User: What is the target, and where does the binder sit on it?

Model: It is the UPF0102 protein AVO35_11590 from the FCB group of bacteria, possibly one domain of it. The site spans a helix, a strand and nearby loops.

User: Here are the sequences, numbered sequentially along each chain.

Target: MSDLSAEAESFVCGWLEERGWSVLCRNFRTRRAEIDLIAAREDITAFVEVKFAGDGSRTIALEKIDSVKQSRIVRGALAYLSANPASGQVRFDVAVVRGSSGDMRMGEYIEDAFRPGID

Starting nanobody: EVKLVESGGGLVQPGGSLRLSCAASGSTIIFFIMGWYRQTPGKQRDLVADIFTAGDTEYGDSVKGRFTISRDNTKNTVYLQMNSLKPEDTAVYYCYGLNTNFKLYWGQGTQVTVSS

How do they meet?

Model: All structures and effects here come from comparing computer predictions, not from measurements. The nanobody's CDR2 faces the target's Arg75, CDR3 reaches toward its Val90 and Arg115, and framework residues touch its Ser82, Arg31 and Arg32.

User: What does Asp56→Glu/Tyr96→Lys do to the nanobody?

Model: Asp56 in CDR2 forms a salt bridge with the target's Arg75, and Tyr96 in CDR3 rests on its Leu78. The predicted effect is strongly negative, with no reliable complex. A charge beside leucine may be costly, though the longer acid could contribute.

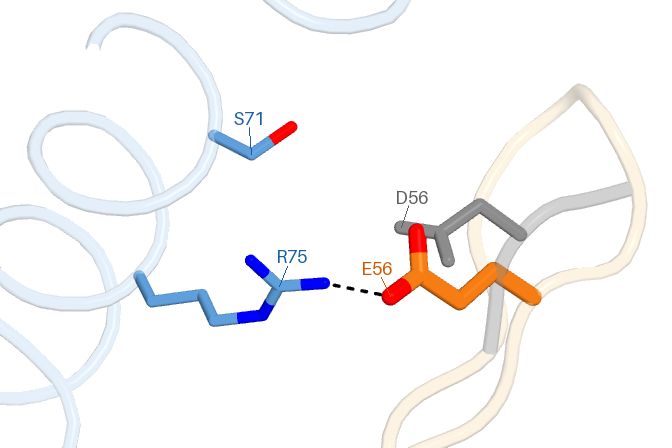
Asp56→Glu near the target's Ser71 and Arg75, with the old side chain gray, the new one orange and target residues blue. In every panel, a dashed line is a polar contact in that particular model; the text goes by what most predictions agree on, which may be fewer bonds.

User: And Phe102→Met?

Model: This CDR3 residue lies against the target's Val90, Phe92, Arg115 and Pro116. The swap is predicted to strengthen binding greatly, giving the best design so far. Methionine keeps those contacts and adds backbone hydrogen bonds to Gln89 and Val90, while the nanobody's Leu104 pairs with Gly88. A flexible, nonpolar side chain probably lets CDR3 settle along the target's strand.

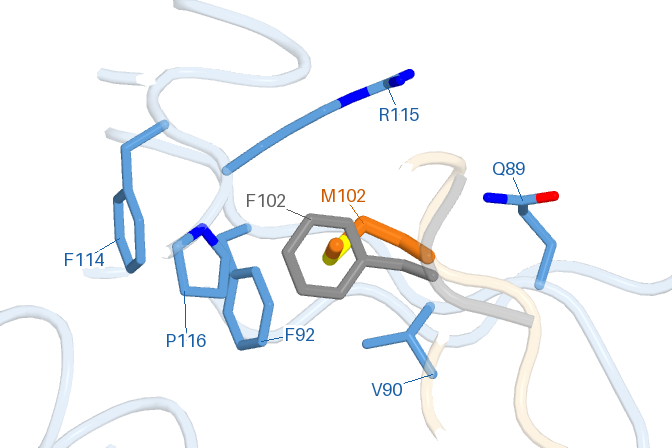
Phe102→Met among the target's Gln89, Val90, Phe92, Arg115 and Pro116.

User: What about Leu104→Phe?

Model: Besides that backbone pairing, Leu104 touches the target's Leu78 and Leu81. The prediction is essentially unchanged, so leucine stays. Phenylalanine retains these contacts and adds a backbone hydrogen bond to Ser87, suggesting room for either hydrophobic shape.

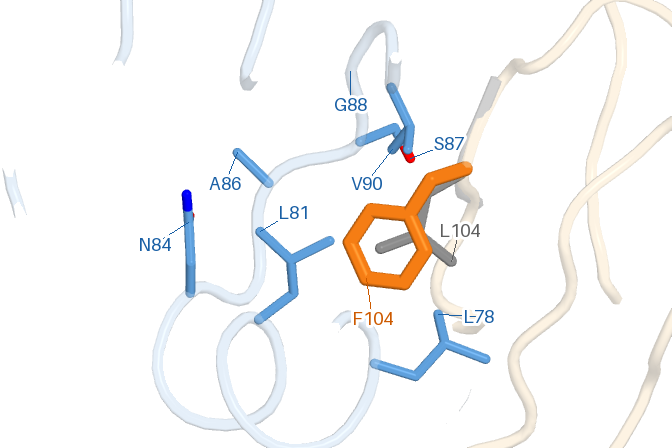
Leu104→Phe beside the target's Leu78, Leu81, Ser87 and Gly88.

User: Tyr59→Pro/Tyr96→Arg?

Model: The backbone of Tyr59 in CDR2 hydrogen-bonds to the target's Arg32, and Tyr96 covers its Leu78. This mutant underperforms badly in silico and finds no convincing placement. Proline could distort the backbone, and arginine again brings charge to a nonpolar contact.

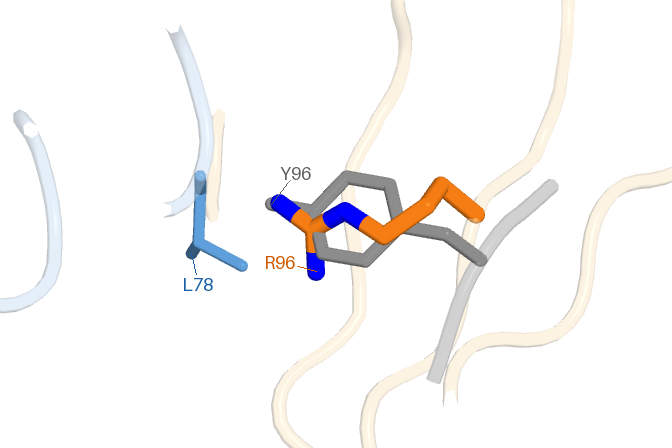
Tyr96→Arg next to the target's Leu78.

User: How does Met102→Gln fare?

Model: Met102 occupies the patch around the target's Val90 and Phe92. The swap is expected to hurt. Glutamine fills the same spot and hydrogen-bonds to Asp112, but the bond to Gln89 goes, as does the contact between the nanobody's Leu98 and Val90. A polar amide seems less suitable here than methionine.

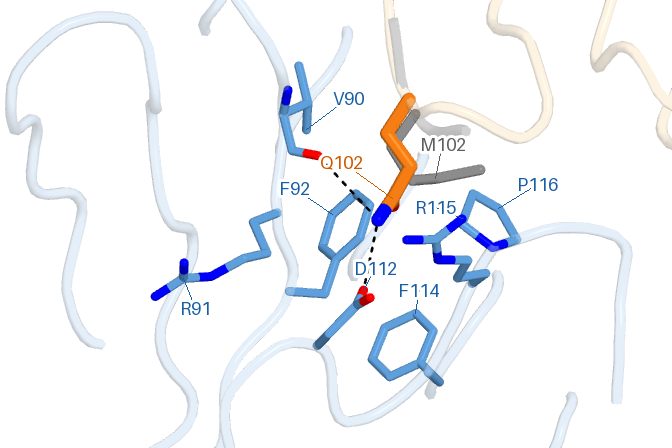
Met102→Gln near the target's Val90, Phe92 and Asp112.

User: Asp56→Ser/Tyr59→Phe?

Model: These residues engage the target's Arg75 and Arg32, respectively. The predicted effect is negative. Phe59 preserves the backbone bond, whereas Ser56 only grazes Arg75, so the missing salt bridge is the likelier cause.

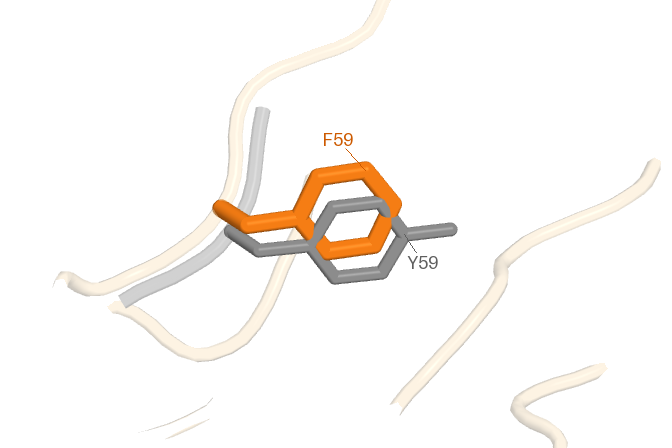
Tyr59→Phe, with no target residue near enough to draw.

User: What happens with Asp50→Gln?

Model: Asp50 in CDR2 presses against the target's Arg75 and forms a salt bridge. The swap is predicted to weaken binding sharply, leaving no dependable pose. Glutamine is longer and neutral, so this position probably needs the charge, the compact fit or both.

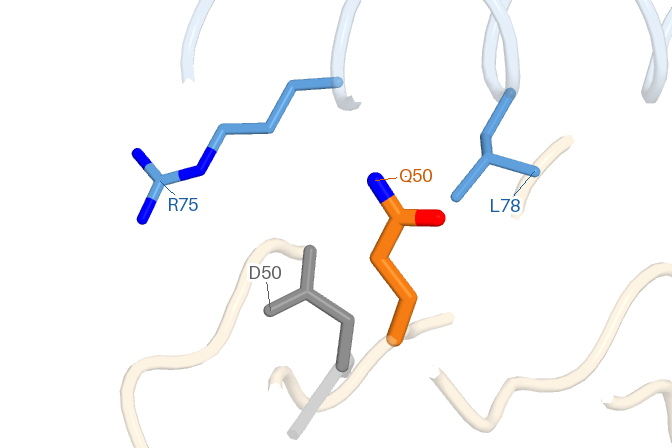
Asp50→Gln by the target's Arg75 and Leu78.

User: And Phe32→Lys/Ala54→Ser?

Model: Neither Phe32 in CDR1 nor Ala54 in CDR2 touches the target consistently. The mutant outperforms in silico and becomes the best design so far. Lys32 lies along the target's Pro116 and Gly117, hydrogen-bonding to the latter's backbone, while Ser54 makes no lasting contact. Lysine's reach is a plausible explanation, though neither swap is tested alone.

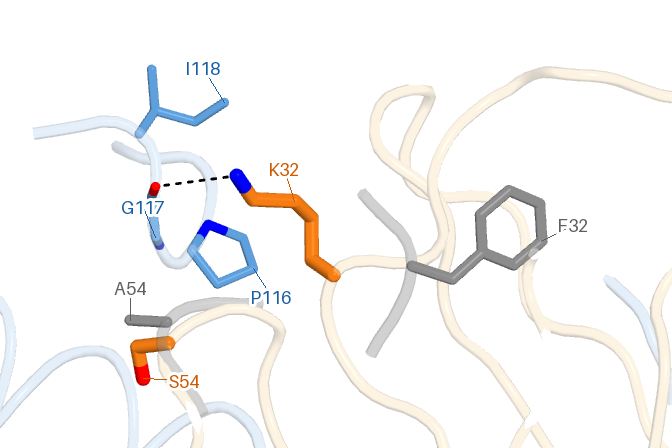
Phe32→Lys/Ala54→Ser with the target's Pro116, Gly117 and Ile118.

User: Ile33→Leu/Tyr96→Asn?

Model: Ile33 in CDR1 and Tyr96 both contact the target's Leu78. The predicted effect is neutral, and neither swap is kept. Leu33 maintains its contact while Asn96 nearly lets go, suggesting that position 96 can manage without a ring.

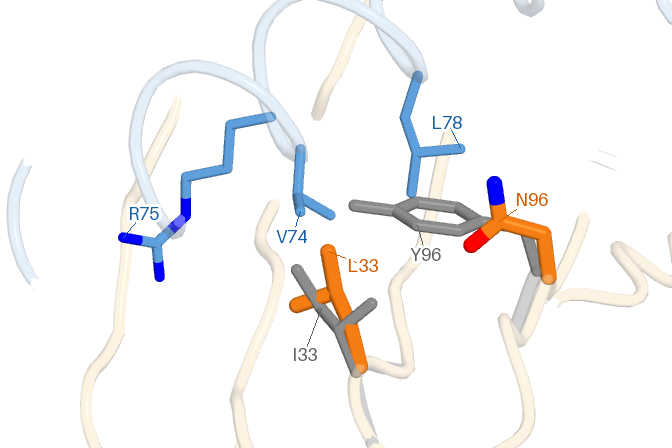
Ile33→Leu/Tyr96→Asn near the target's Val74, Arg75 and Leu78.

User: What about Asp56→Glu/Leu104→Glu?

Model: Asp56 pairs with the target's Arg75, and Leu104 sits on its Leu78 and Leu81. The pair is expected to hurt severely, and no credible complex emerges. Burying an acid against leucines is probably unfavorable, but Glu56 appears in a second poor mutant and remains suspect.

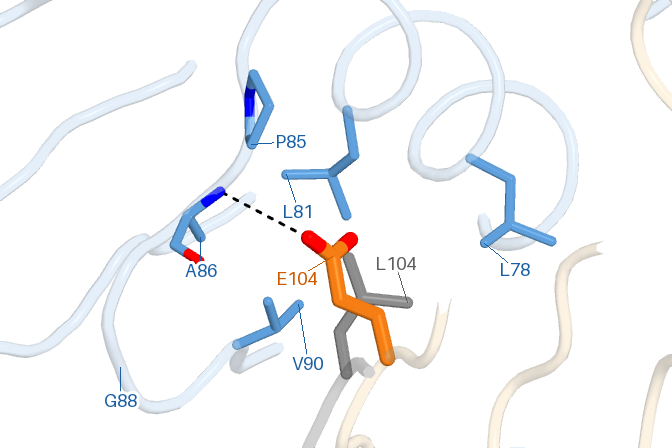
Leu104→Glu facing the target's Leu78, Leu81 and Gly88.

User: Lys32→Gln/Leu98→Gly?

Model: Lys32 holds the target's Pro116 and Gly117, and Leu98 in CDR3 meets its Val90. Predicted binding weakens greatly, with the pose left uncertain. Glycine removes a hydrophobic side chain and may loosen CDR3, though losing lysine could also matter.

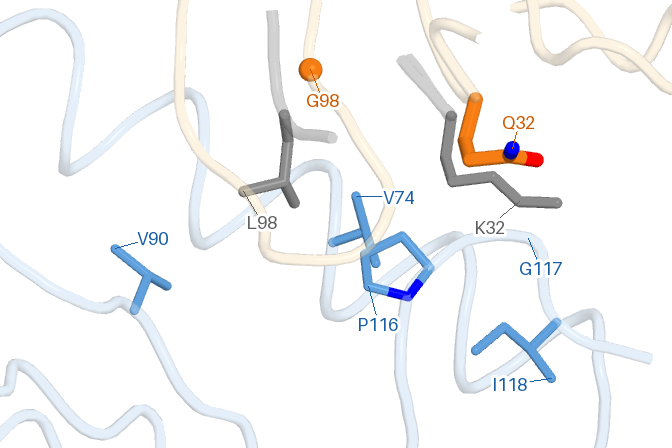
Lys32→Gln/Leu98→Gly with the target's Val90, Pro116 and Gly117.

User: Phe52→Trp?

Model: This CDR2 ring covers the target's Ser71, Val74 and Arg75. The mutant performs about equally in silico, so it is set aside. Tryptophan additionally reaches Pro116, apparently fitting without a clear benefit.

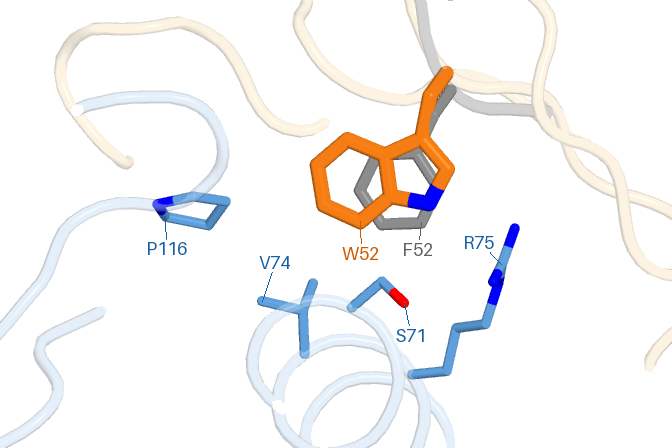
Phe52→Trp against the target's Ser71, Val74, Arg75 and Pro116.

User: How about Thr57→Ile/Leu98→Asn/Asn101→Lys?

Model: Thr57 in CDR2 brushes the target's Arg75, Leu98 contacts its Val90, and the backbone of Asn101 in CDR3 bonds to its Gln89. The predicted effect is heavily negative, with no trustworthy arrangement. Losing Leu98 is again a candidate, as is placing lysine near the target's Arg115, but the swaps cannot be separated.

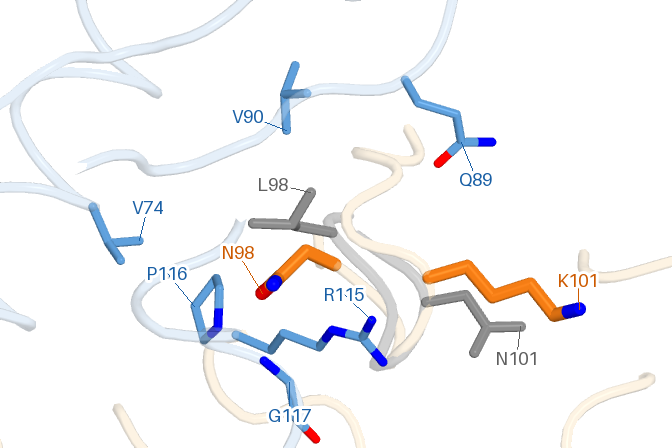
Leu98→Asn/Asn101→Lys near the target's Gln89, Val90 and Arg115.

User: Lys103→Arg?

Model: Lys103 in CDR3 leans on the target's Gly88. Predicted binding holds steady, and lysine stays. Arginine adds a salt bridge to the target's Asp43, perhaps too exposed to water to matter much.

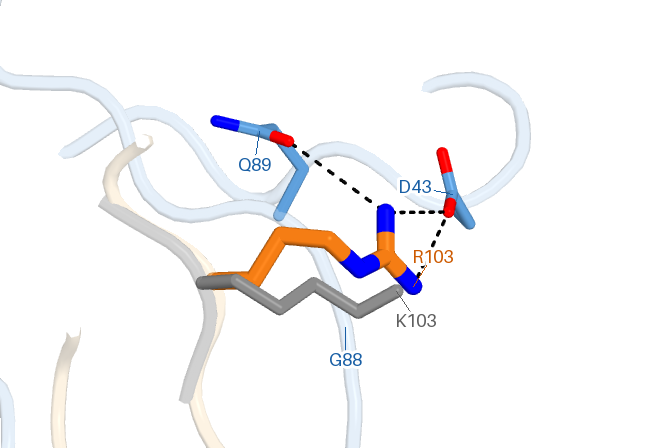
Lys103→Arg with the target's Asp43, Gly88 and Gln89.

User: And Phe52→Trp/Thr53→Ser/Tyr96→Phe?

Model: Phe52 lies on the target's helix around Val74, Thr53 in CDR2 has no stable contact, and Tyr96 touches the target's Leu78. The combination is expected to help and is now the best design so far. Trp52 and the nanobody's Ile33 gain contact with Pro116, Phe96 stays on Leu78, and Ser53 remains uninvolved. Since Trp52 alone is neutral, the gain presumably needs one or both other swaps, perhaps the loss of tyrosine's hydroxyl beside leucine.

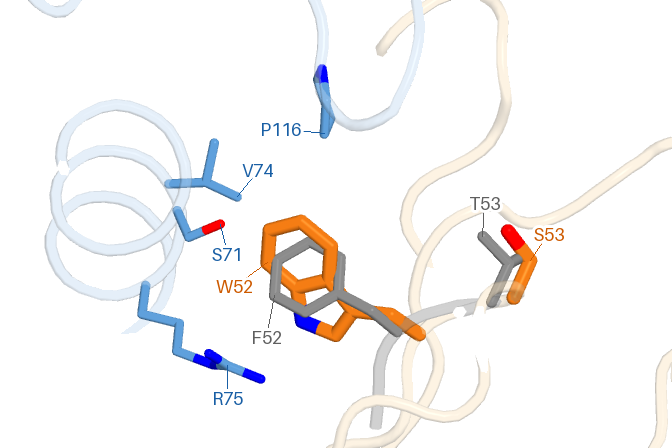
Phe52→Trp/Thr53→Ser near the target's Ser71, Val74, Arg75 and Pro116.

User: Ile30→Arg/Lys103→Arg?

Model: Ile30 in CDR1 has no regular partner, and Lys103 now only skims the target's Gly88 and Gln89. The prediction hardly moves, so neither is adopted. Arg30 makes no steady contact, and Arg103 again reaches the target's Asp43 without evident gain.

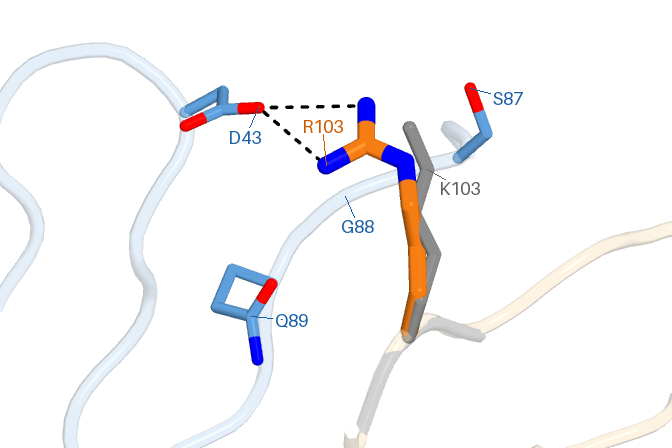
Lys103→Arg beside the target's Asp43, Ser87, Gly88 and Gln89.

User: Ile29→Phe/Asn101→Leu/Lys103→Arg?

Model: Ile29 in CDR1 lacks a consistent contact, Asn101 bonds to the target's Gln89, and Lys103 is at the interface's edge. The predicted effect is again neutral, and the swaps are dropped. Phe29 gains no partner and Arg103 finds the target's Asp43. Leu101 keeps the Gln89 bond, as expected for one made through the backbone.

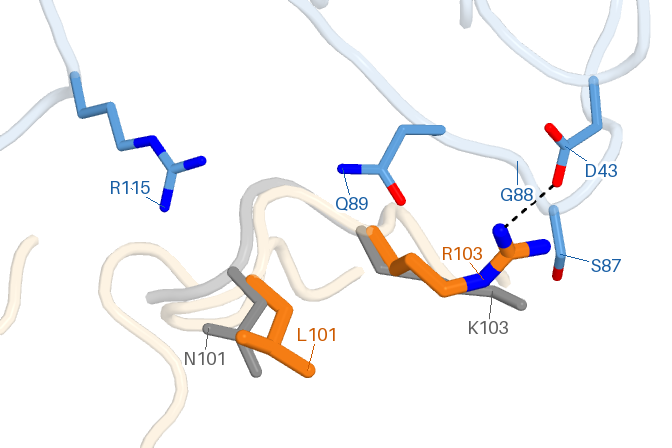
Asn101→Leu/Lys103→Arg near the target's Asp43, Gln89 and Arg115.

User: Which design comes out best overall?

Model: The one carrying Phe32→Lys/Phe52→Trp/Thr53→Ser/Ala54→Ser/Tyr96→Phe/Phe102→Met. It far outperforms the start in silico, with a confidently modelled interface.

Final nanobody: EVKLVESGGGLVQPGGSLRLSCAASGSTIIFKIMGWYRQTPGKQRDLVADIWSSGDTEYGDSVKGRFTISRDNTKNTVYLQMNSLKPEDTAVYYCFGLNTNMKLYWGQGTQVTVSS

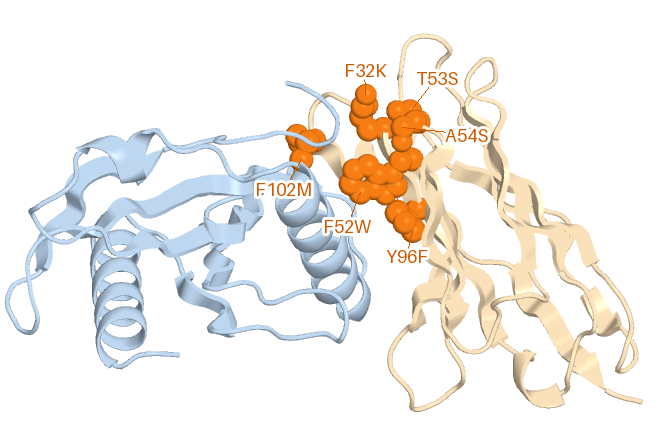
The whole final complex, with the target pale blue, the nanobody pale orange and the changed side chains as orange spheres.

User: So what does this target want from a binder?

Model: The predictions favor acids around its arginines, especially the nanobody's Asp50 and Asp56 at Arg75, alongside Glu58 and Asp61 facing Arg32 and Arg31. They also favor hydrophobic cover: an aromatic ring at 52 over the target's helix, Phe96 and leucine or phenylalanine at 104 on its Leu78, and Leu98 on its Val90. The clearest gain from one swap is flexible, nonpolar Met102, accompanied by backbone pairing with the target's strand. Lys32 may add a hold on the target's Gly117.

They argue against neutralizing Asp50 and against glutamine at 102. With less certainty, since these swaps come in combinations, they disfavor replacing Asp56 or Leu98, proline at 59, and charges at 96 or 104. Extra contacts at the rim, such as those of Arg103, bring little predicted benefit.